# Designing a minibinder against a DUF4410 protein

The target is a DUF4410 domain-containing protein from *Dokdonella immobilis*.

Target sequence: MDNRFRLAATAFLMALGAQAMADPLVIPRPVPYADDAVIAGKIKKECQIQEQLADYIEEYAREDHRLEVRFADSVQAQAAGLVLDVHIKDAVSEGNPFIGHRKSTTVIGKLYRDGELIGSFTGRRNSMGGMFAGYKGSCSVLGRTVRALGEDIAKWLAAPSMDALLGDLS

Starting binder: SLEELLAGVTDEEFMRFYRLHRRFRSAFRAVEPYLYRAGDFEALNRLDAIEDALDAIMDVLYPMYRRRRQ

The two are predicted to dock like this:
Amino acid sequence: MDNRFRLAATAFLMALGAQAMADPLVIPRPVPYADDAVIAGKIKKECQIQEQLADYIEEYAREDHRLEVRFADSVQAQAAGLVLDVHIKDAVSEGNPFIGHRKSTTVIGKLYRDGELIGSFTGRRNSMGGMFAGYKGSCSVLGRTVRALGEDIAKWLAAPSMDALLGDLS
Amino acid sequence: SLEELLAGVTDEEFMRFYRLHRRFRSAFRAVEPYLYRAGDFEALNRLDAIEDALDAIMDVLYPMYRRRRQ
Repeated sequence: MDNRFRLAATAFLMALGAQAMADPLVIPRPVPYADDAVIAGKIKKECQIQEQLADYIEEYAREDHRLEVRFADSVQAQAAGLVLDVHIKDAVSEGNPFIGHRKSTTVIGKLYRDGELIGSFTGRRNSMGGMFAGYKGSCSVLGRTVRALGEDIAKWLAAPSMDALLGDLS
Repeated sequence: SLEELLAGVTDEEFMRFYRLHRRFRSAFRAVEPYLYRAGDFEALNRLDAIEDALDAIMDVLYPMYRRRRQ
């Protein structure tokens, strides 16, 4: 086997990999809640974390990793190209008035290429509100968690892996 | 409007400003887990307040970022 054939095969495989990663990624906007999501109805109605998470994933993917992201109202795992099937698994509040209110968001995702599962993750981020942050302040603190998760997911998209733990779970 | 106030700021100047804030915000996030592990709640609370201000600026500027990015 001469070196010209080895170089050609290596270049061909690298070119295929680069082309596959250059395909636009489709993600849902808004990011749906999981069917069994743990989240208060008021937070669902008052906060925009479903849109914010999609927007942050797209921004960080574009800015930090040169990944093109497009939005769809819903995504299908069997669609052609790259698809991220991502859900908000929970968005919860913990704490008490003496130490402040901690907010937490958990997301789950599965990355498909032409219907083949090529990566998956569970991500979680916590953040604190101040002592006087009420339920009206909850959306801004939850917004911080989904901003951090958007950055985590975008970084993971650059090198996908199975069963990854992101953010505060890593 | 914010767009009117910033009309004299070029797209290059605006994008440099916006991207510097993104990098600074990520640097704060990278440090917080280590500070939190040390149990320094007061430092973490002050860092959270700084992060709130940085996030608020970025969120206000996000529509303009979308319009001015290339």

All structures and binding outcomes here are computational predictions, and none has been measured.

## 1. R22E and D55R

In binder helix 2, R22 forms salt bridges with the target's E59 and D64; in helix 3, D55 pairs with the target's R147. What happens when both charges are reversed?

Result: Predicted affinity falls sharply, and no reliable binding arrangement emerges. Each replacement probably faces repulsion from its former partners. The starting binder remains the working design.

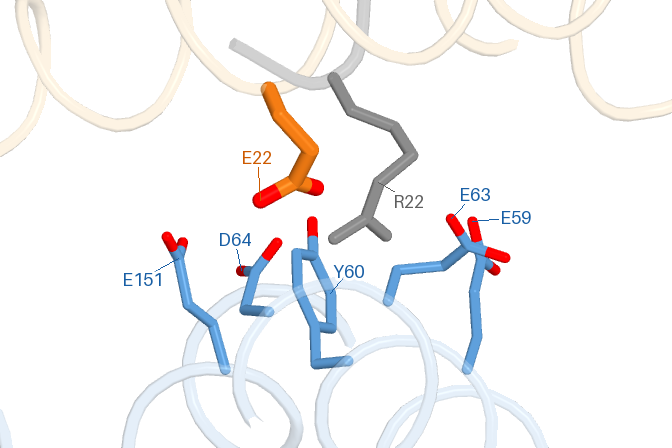
R22E is overlaid on the earlier pose near target E59, D64 and E151, with the old side chain gray, the new one orange and target residues blue. Dashes in these pictures mark polar contacts in a single prediction; the text goes by what most predictions agree on, which may be fewer bonds.

## 2. R22K and Y65W

Besides its salt bridges, binder R22 lies against target Y60 and E63. Y65, in helix 3, touches target E59 and hydrogen-bonds to E63. Are chemically similar residues interchangeable here?

Result: The modelled interaction gets much weaker, leaving the binder's placement uncertain. Lysine may lack arginine's reach and hydrogen-bonding geometry, or tryptophan may fit poorly where tyrosine sat.

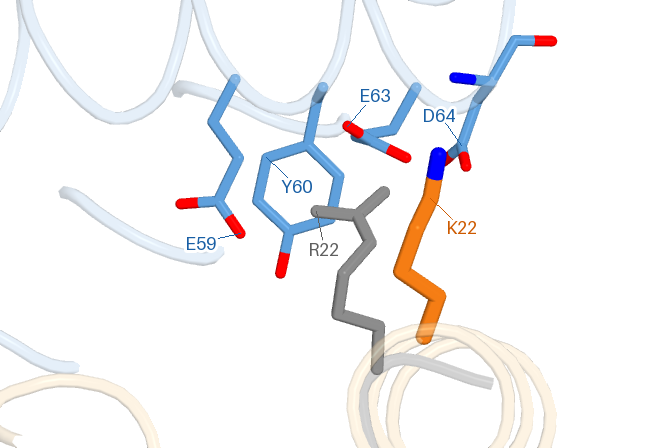
R22K is overlaid on the earlier pose beside target E59, Y60, E63 and D64.

## 3. D48S and R69E

In binder helix 3, D48 forms a salt bridge with target R144. Binder R69 pairs with target E58 but also lies against the positive R62. How do serine and glutamate fare?

Result: Predicted binding is improved, and this mutant becomes the working design. S48 hydrogen-bonds to the target's R144 and M128 backbone, while E69 pairs with target R62, though close to the negative E63. The binder shifts, and its R22 trades target E59 for E151. Either replacement could be responsible.

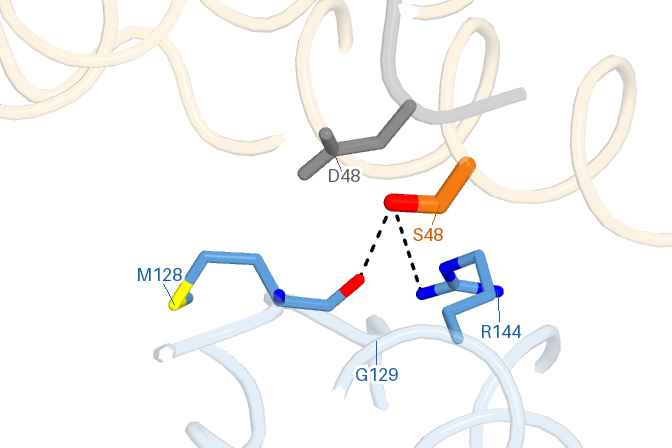
D48S is shown with target M128, G129 and R144.

## 4. R29Q and Y36M

Along binder helix 2, R29 now only grazes target R125, and Y36 rests on target M128. What follows from removing the charge of one and the ring of the other?

Result: The pair is predicted to destabilize the complex severely. With no trustworthy structure, the cause is unclear, though these residues may matter more than their modest contacts suggest.

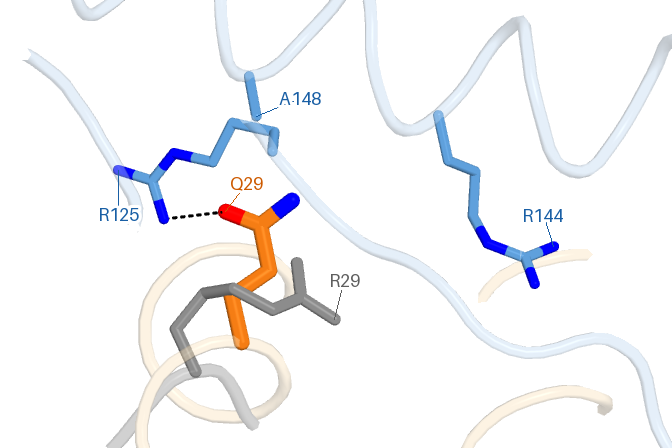
R29Q appears with target R125, R144 and A148.

## 5. P33S and Y36M

Binder P33, in helix 2, has no consistent partner, while nearby Y36 touches target M128. What if Y36M accompanies a serine at 33?

Result: Predicted binding is reduced. In a shifted pose, S33 hydrogen-bonds to target D168 and M36 lies along target N126, S127 and M128, while the binder's H21 and R25 stop packing against target R147. Flexible methionine may be a poor substitute for a flat ring against this strand.

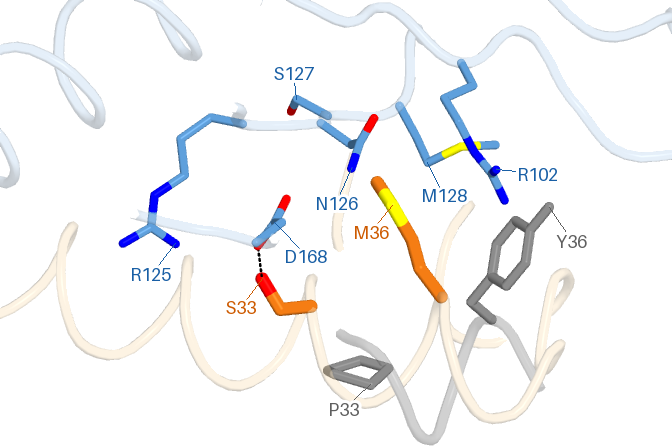
Y36M and P33S are shown with target R102, R125 to M128, and D168.

## 6. R29Q and E51M

Binder R29 brushes target R125, and E51, in helix 3, lies against target R144 in a salt bridge. What do neutral side chains do at both sites?

Result: The combination is computed to be highly unfavorable. Both new residues touch target R144, Q29 also meets target A148, and the binder moves, breaking salt bridges from its R22 and R25 to target E151. Both mutants containing R29Q suffer heavily, which casts suspicion on it without isolating it.

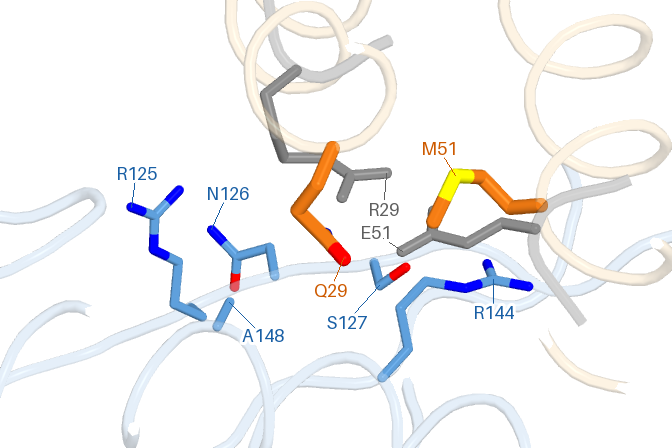
R29Q and E51M appear with target R125, S127, R144 and A148.

## 7. D52Y and D55F

The binder's helix 3 aspartates D52 and D55 pair with target R144 and R147, respectively. Aromatic rings can also interact with arginine, so can they take over?

Result: Predicted affinity drops steeply, and the binder finds no dependable position. The arginines probably favor negative partners here, or the rings may be too bulky.

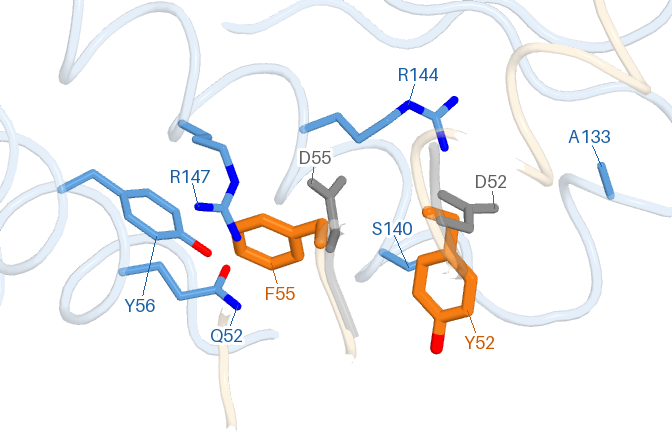
D52Y and D55F are overlaid on the earlier pose near target Y56, S140, R144 and R147.

## 8. N45A and S48D

In binder helix 3, N45 hydrogen-bonds to the backbone of target G130, and S48 to the target's M128 backbone and R144. What comes of trimming N45 and restoring aspartate at 48?

Result: The modelled interaction becomes far weaker, with no convincing pose. Losing hydrogen-bond donors to the target's backbone is a plausible cause, since neither new side chain normally donates.

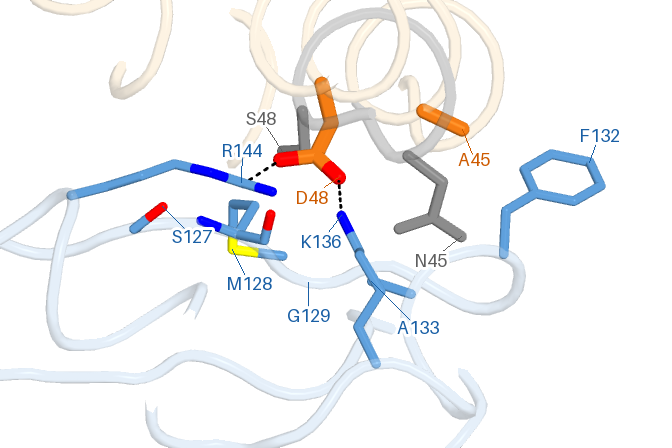
S48D and N45A are shown with target M128, G129, K136 and R144.

## 9. Y18A and R22M

In binder helix 2, Y18 hydrogen-bonds to target E59, while R22 touches target Y60 and bridges D64 and E151. How does this acidic patch receive nonpolar residues?

Result: Predicted binding is greatly reduced, and the complex cannot be modelled with confidence. Methionine could mimic arginine's long stem, but the missing charge and hydroxyl probably leave the target's acids without partners.

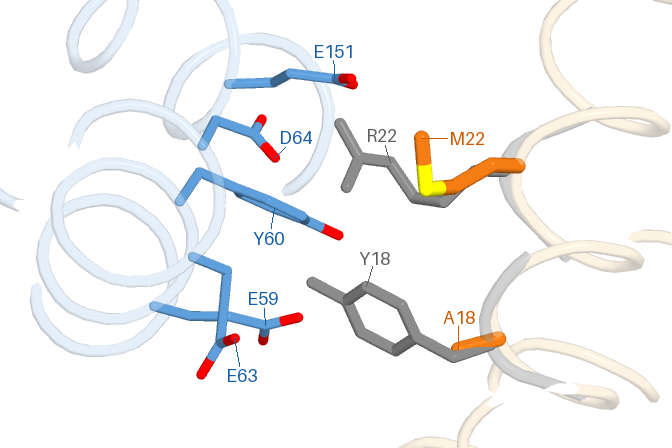
R22M and Y18A are overlaid on the earlier pose by target E59, Y60, D64 and E151.

## 10. R66V and E69D

Near the end of binder helix 3, R66 pairs with target E58 and lies against R62, the target residue that binder E69 bridges. What is the effect of shorter side chains?

Result: The change is computed to be strongly unfavorable and yields no reliable pose. Valine cannot form a salt bridge, aspartate may not reach its partner, and both tend to suit helices less well.

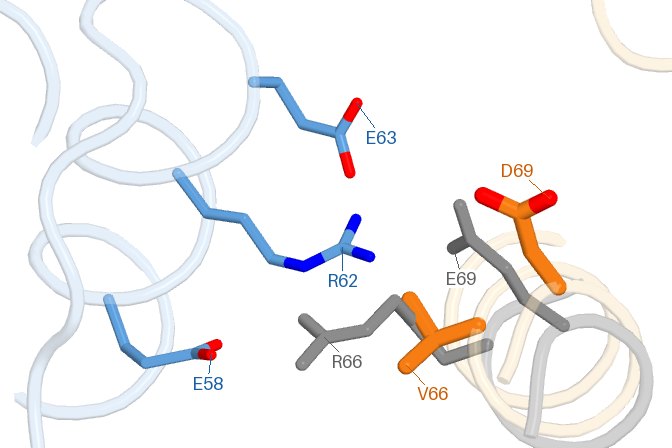
R66V and E69D are overlaid on the earlier pose with target E58, R62 and E63.

## 11. F24I and P33S

Neither F24 nor P33, both in binder helix 2, keeps a steady contact with the target. What happens when they change while Y36 stays?

Result: Predicted affinity rises, and both replacements join the working design. S33 hydrogen-bonds to target R125 and D168; I24 has no regular partner. The pose shifts, restoring salt bridges from binder R19 and R22 to target E63 and E59. Removing proline may relax the helix, but P33S is also in mutant 5, so I24 or the retained Y36 may matter too.

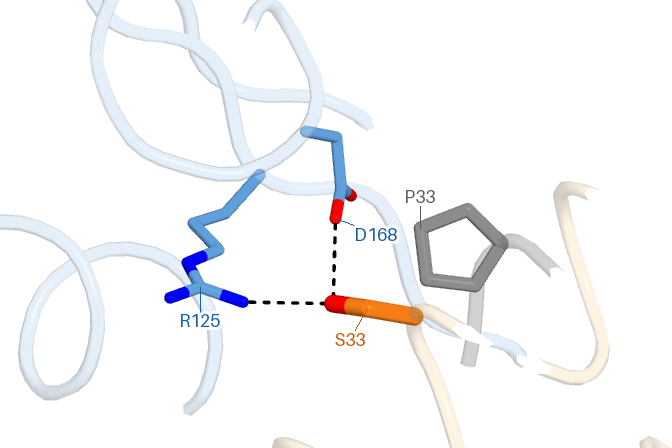
P33S is shown with target R125 and D168, the old binder overlaid on the new pose.

## 12. R25W and R29W

In binder helix 2, R25 sits near the like-charged target R144 and R147. Binder R29 now contacts target R125 and A148 and pairs with E151. What do two tryptophans do?

Result: Predicted binding is essentially unchanged, so the working design stays. W25 rests against target R144, while W29 covers target R147, A148 and E151 and makes a backbone-mediated hydrogen bond with R125. Broader packing and less repulsion may offset the lost salt bridge.

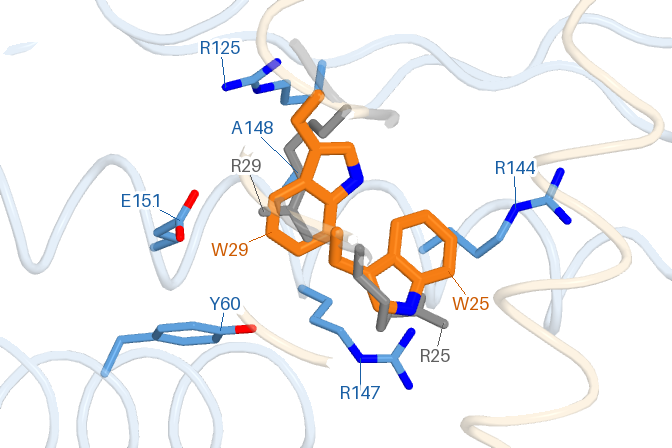
R29W and R25W appear with target R125, R144, R147, A148 and E151.

## 13. R19Y and R29L

The binder's helix 2 arginines R19 and R29 form salt bridges with target E63 and E151, respectively. How do tyrosine and leucine compare?

Result: The modelled interaction gets weaker. Y19 touches and hydrogen-bonds to target E63, whereas L29 reaches only target A148. Both salt bridges disappear, and leucine may offer too little surface to compensate.

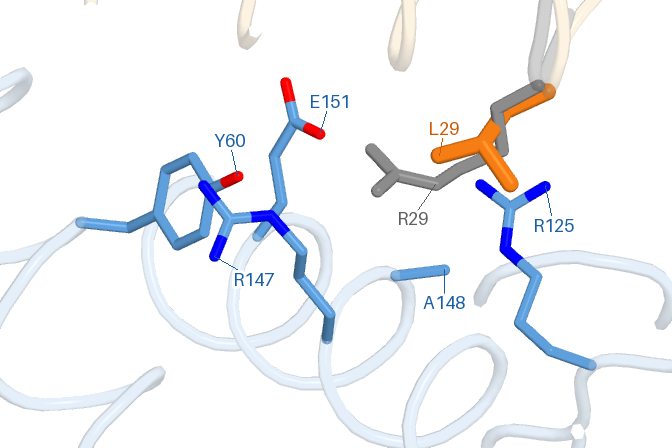
R29L is shown with target R125, R147, A148 and E151.

## 14. E12I and S48T

Binder E12, in helix 2, has no lasting target contact, and S48 now nestles against target M128. Does branching these side chains matter?

Result: Predicted affinity falls a long way. T48 still touches target M128 and I12 remains unengaged, but binder E51 loses its salt bridge to target R144, and binder E32 and M58 lose packing against target S127 and R147. Contacts at the replaced sites do not explain so large a loss.

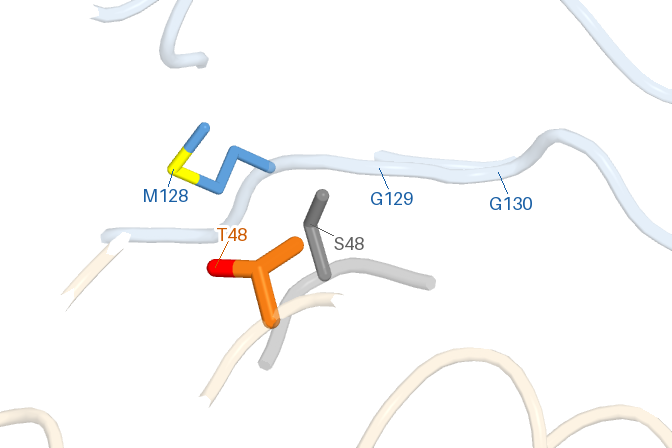
S48T appears beside target M128, G129 and G130.

## 15. E51M and E69R

In binder helix 3, E51 pairs with target R144, and E69 pairs with target R62 close to the acidic E63. What happens with methionine at 51 and the original arginine at 69?

Result: These replacements are predicted to stabilize the complex, and both enter the working design. M51 lies against target R144, as binder D55 now does, and binder R66 and R69 both bridge to target E58. With D52 and D55 supplying negative charge, a nonpolar contact may suffice at 51. Still, mutants 3 and 6 warn against crediting either replacement alone.

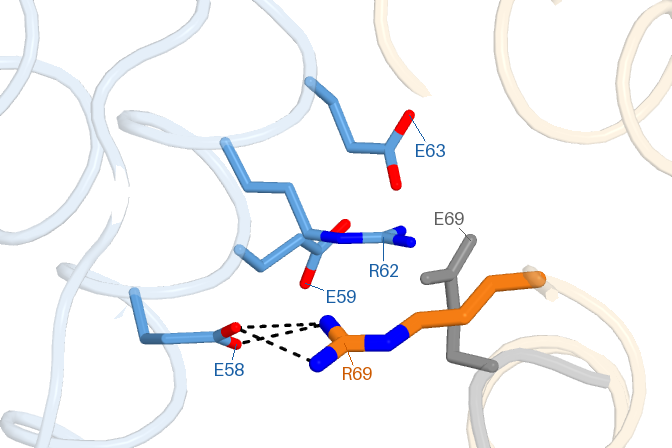
E69R is shown with target E58, E59, R62 and E63, the old binder overlaid on the new pose.

## 16. D52A and Y62A

On binder helix 3, D52 forms a salt bridge with target R144, and Y62 leans on target Y56. What if both become alanine?

Result: The modelled interaction gets much weaker. A52 scarcely reaches target R144, and A62 has no stable contact. The lost charge pair, the lost aromatic packing, or both probably account for it.

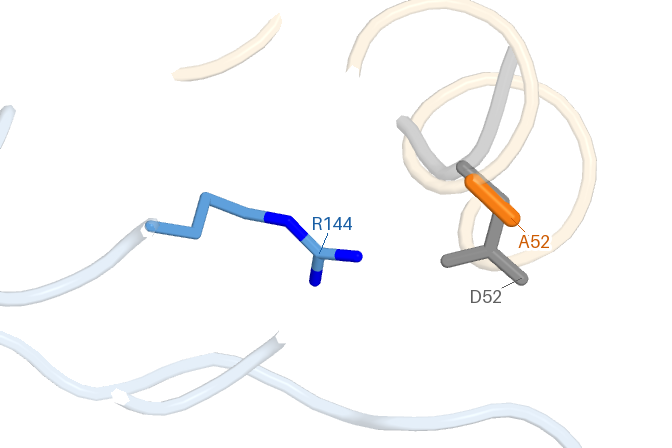
D52A is shown with target R144.

## 17. Y18N and R22L

Binder Y18 touches and hydrogen-bonds to target E59, while R22 bridges target E59 and D64 and contacts Y60. Can a small polar residue and a hydrophobic one fill these helix 2 roles?

Result: Predicted binding is sharply reduced, with no credible placement for the binder. As in the other mutants at 22, losing arginine's broad charged tip is a likely cause, although the shorter N18 may contribute.

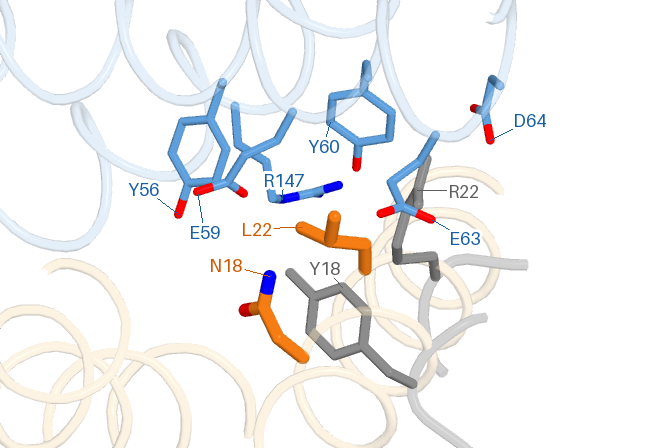
R22L and Y18N appear with target Y56, E59, Y60, E63 and D64.

## 18. E32S and Q70P

Binder E32, in helix 2, touches and hydrogen-bonds to target S127, and the binder's terminal Q70 only skims target R62. What do serine and proline change?

Result: Predicted affinity falls, and the working design is kept. P70 makes a backbone hydrogen bond with target R62, but S32 has no steady partner and binder S33 loses its bond to target R125. Serine is probably too short to reach the strand from position 32.

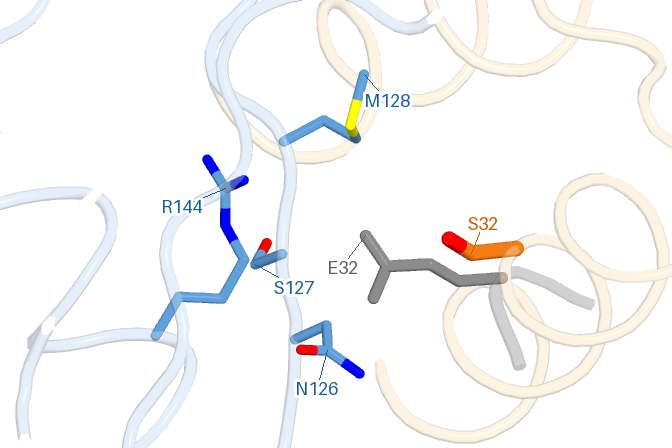
E32S is shown with target N126, S127, M128 and R144.

## What the predictions favor

The best design overall is mutant 15: SLEELLAGVTDEEFMRFYRLHRRIRSAFRAVESYLYRAGDFEALNRLSAIMDALDAIMDVLYPMYRRRRQ

It differs from the start by F24I, P33S, D48S and E51M, with position 69 back at arginine. Its predicted binding is greatly improved over the start, and its interface is modelled with confidence.

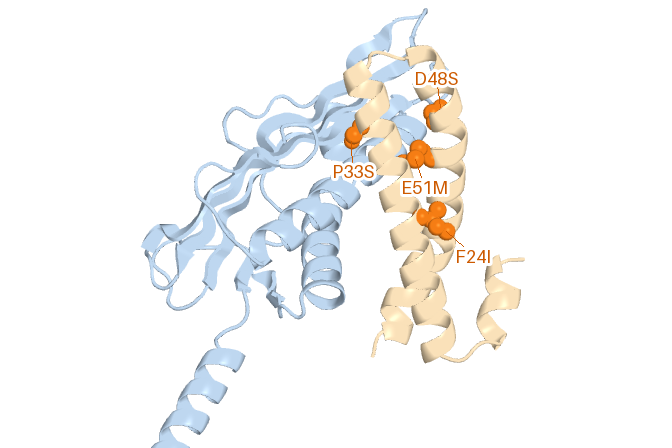
The final complex shows the target in pale blue and the binder in pale orange, with side chains that differ from the start as orange spheres.

Because replacements come in pairs, preferences at single positions are inferences. The predictions chiefly favor matching the target's charged patches. The binder's R22, R66 and R69 meet the target's acidic E59, D64 and E58, although glutamate also serves at 69 in earlier designs. The binder's D52 and D55 pair with target R144, with binder M51 packed alongside.

Around these, the predictions favor binder tyrosines at 18, 62 and 65 against the target helix bearing Y56, E59 and E63. The target's strands are met by the binder's aromatic Y36 and F41, hydrogen-bonding E32 and S33, and small S48. Position 29 appears to need a large side chain, either arginine or, together with W25, tryptophan.

The predictions argue against replacing binder R22, even with lysine, removing the negative charges at 52 and 55, shrinking the interface tyrosines, or putting glutamine or leucine at 29. Even a conservative replacement such as S48T deserves caution.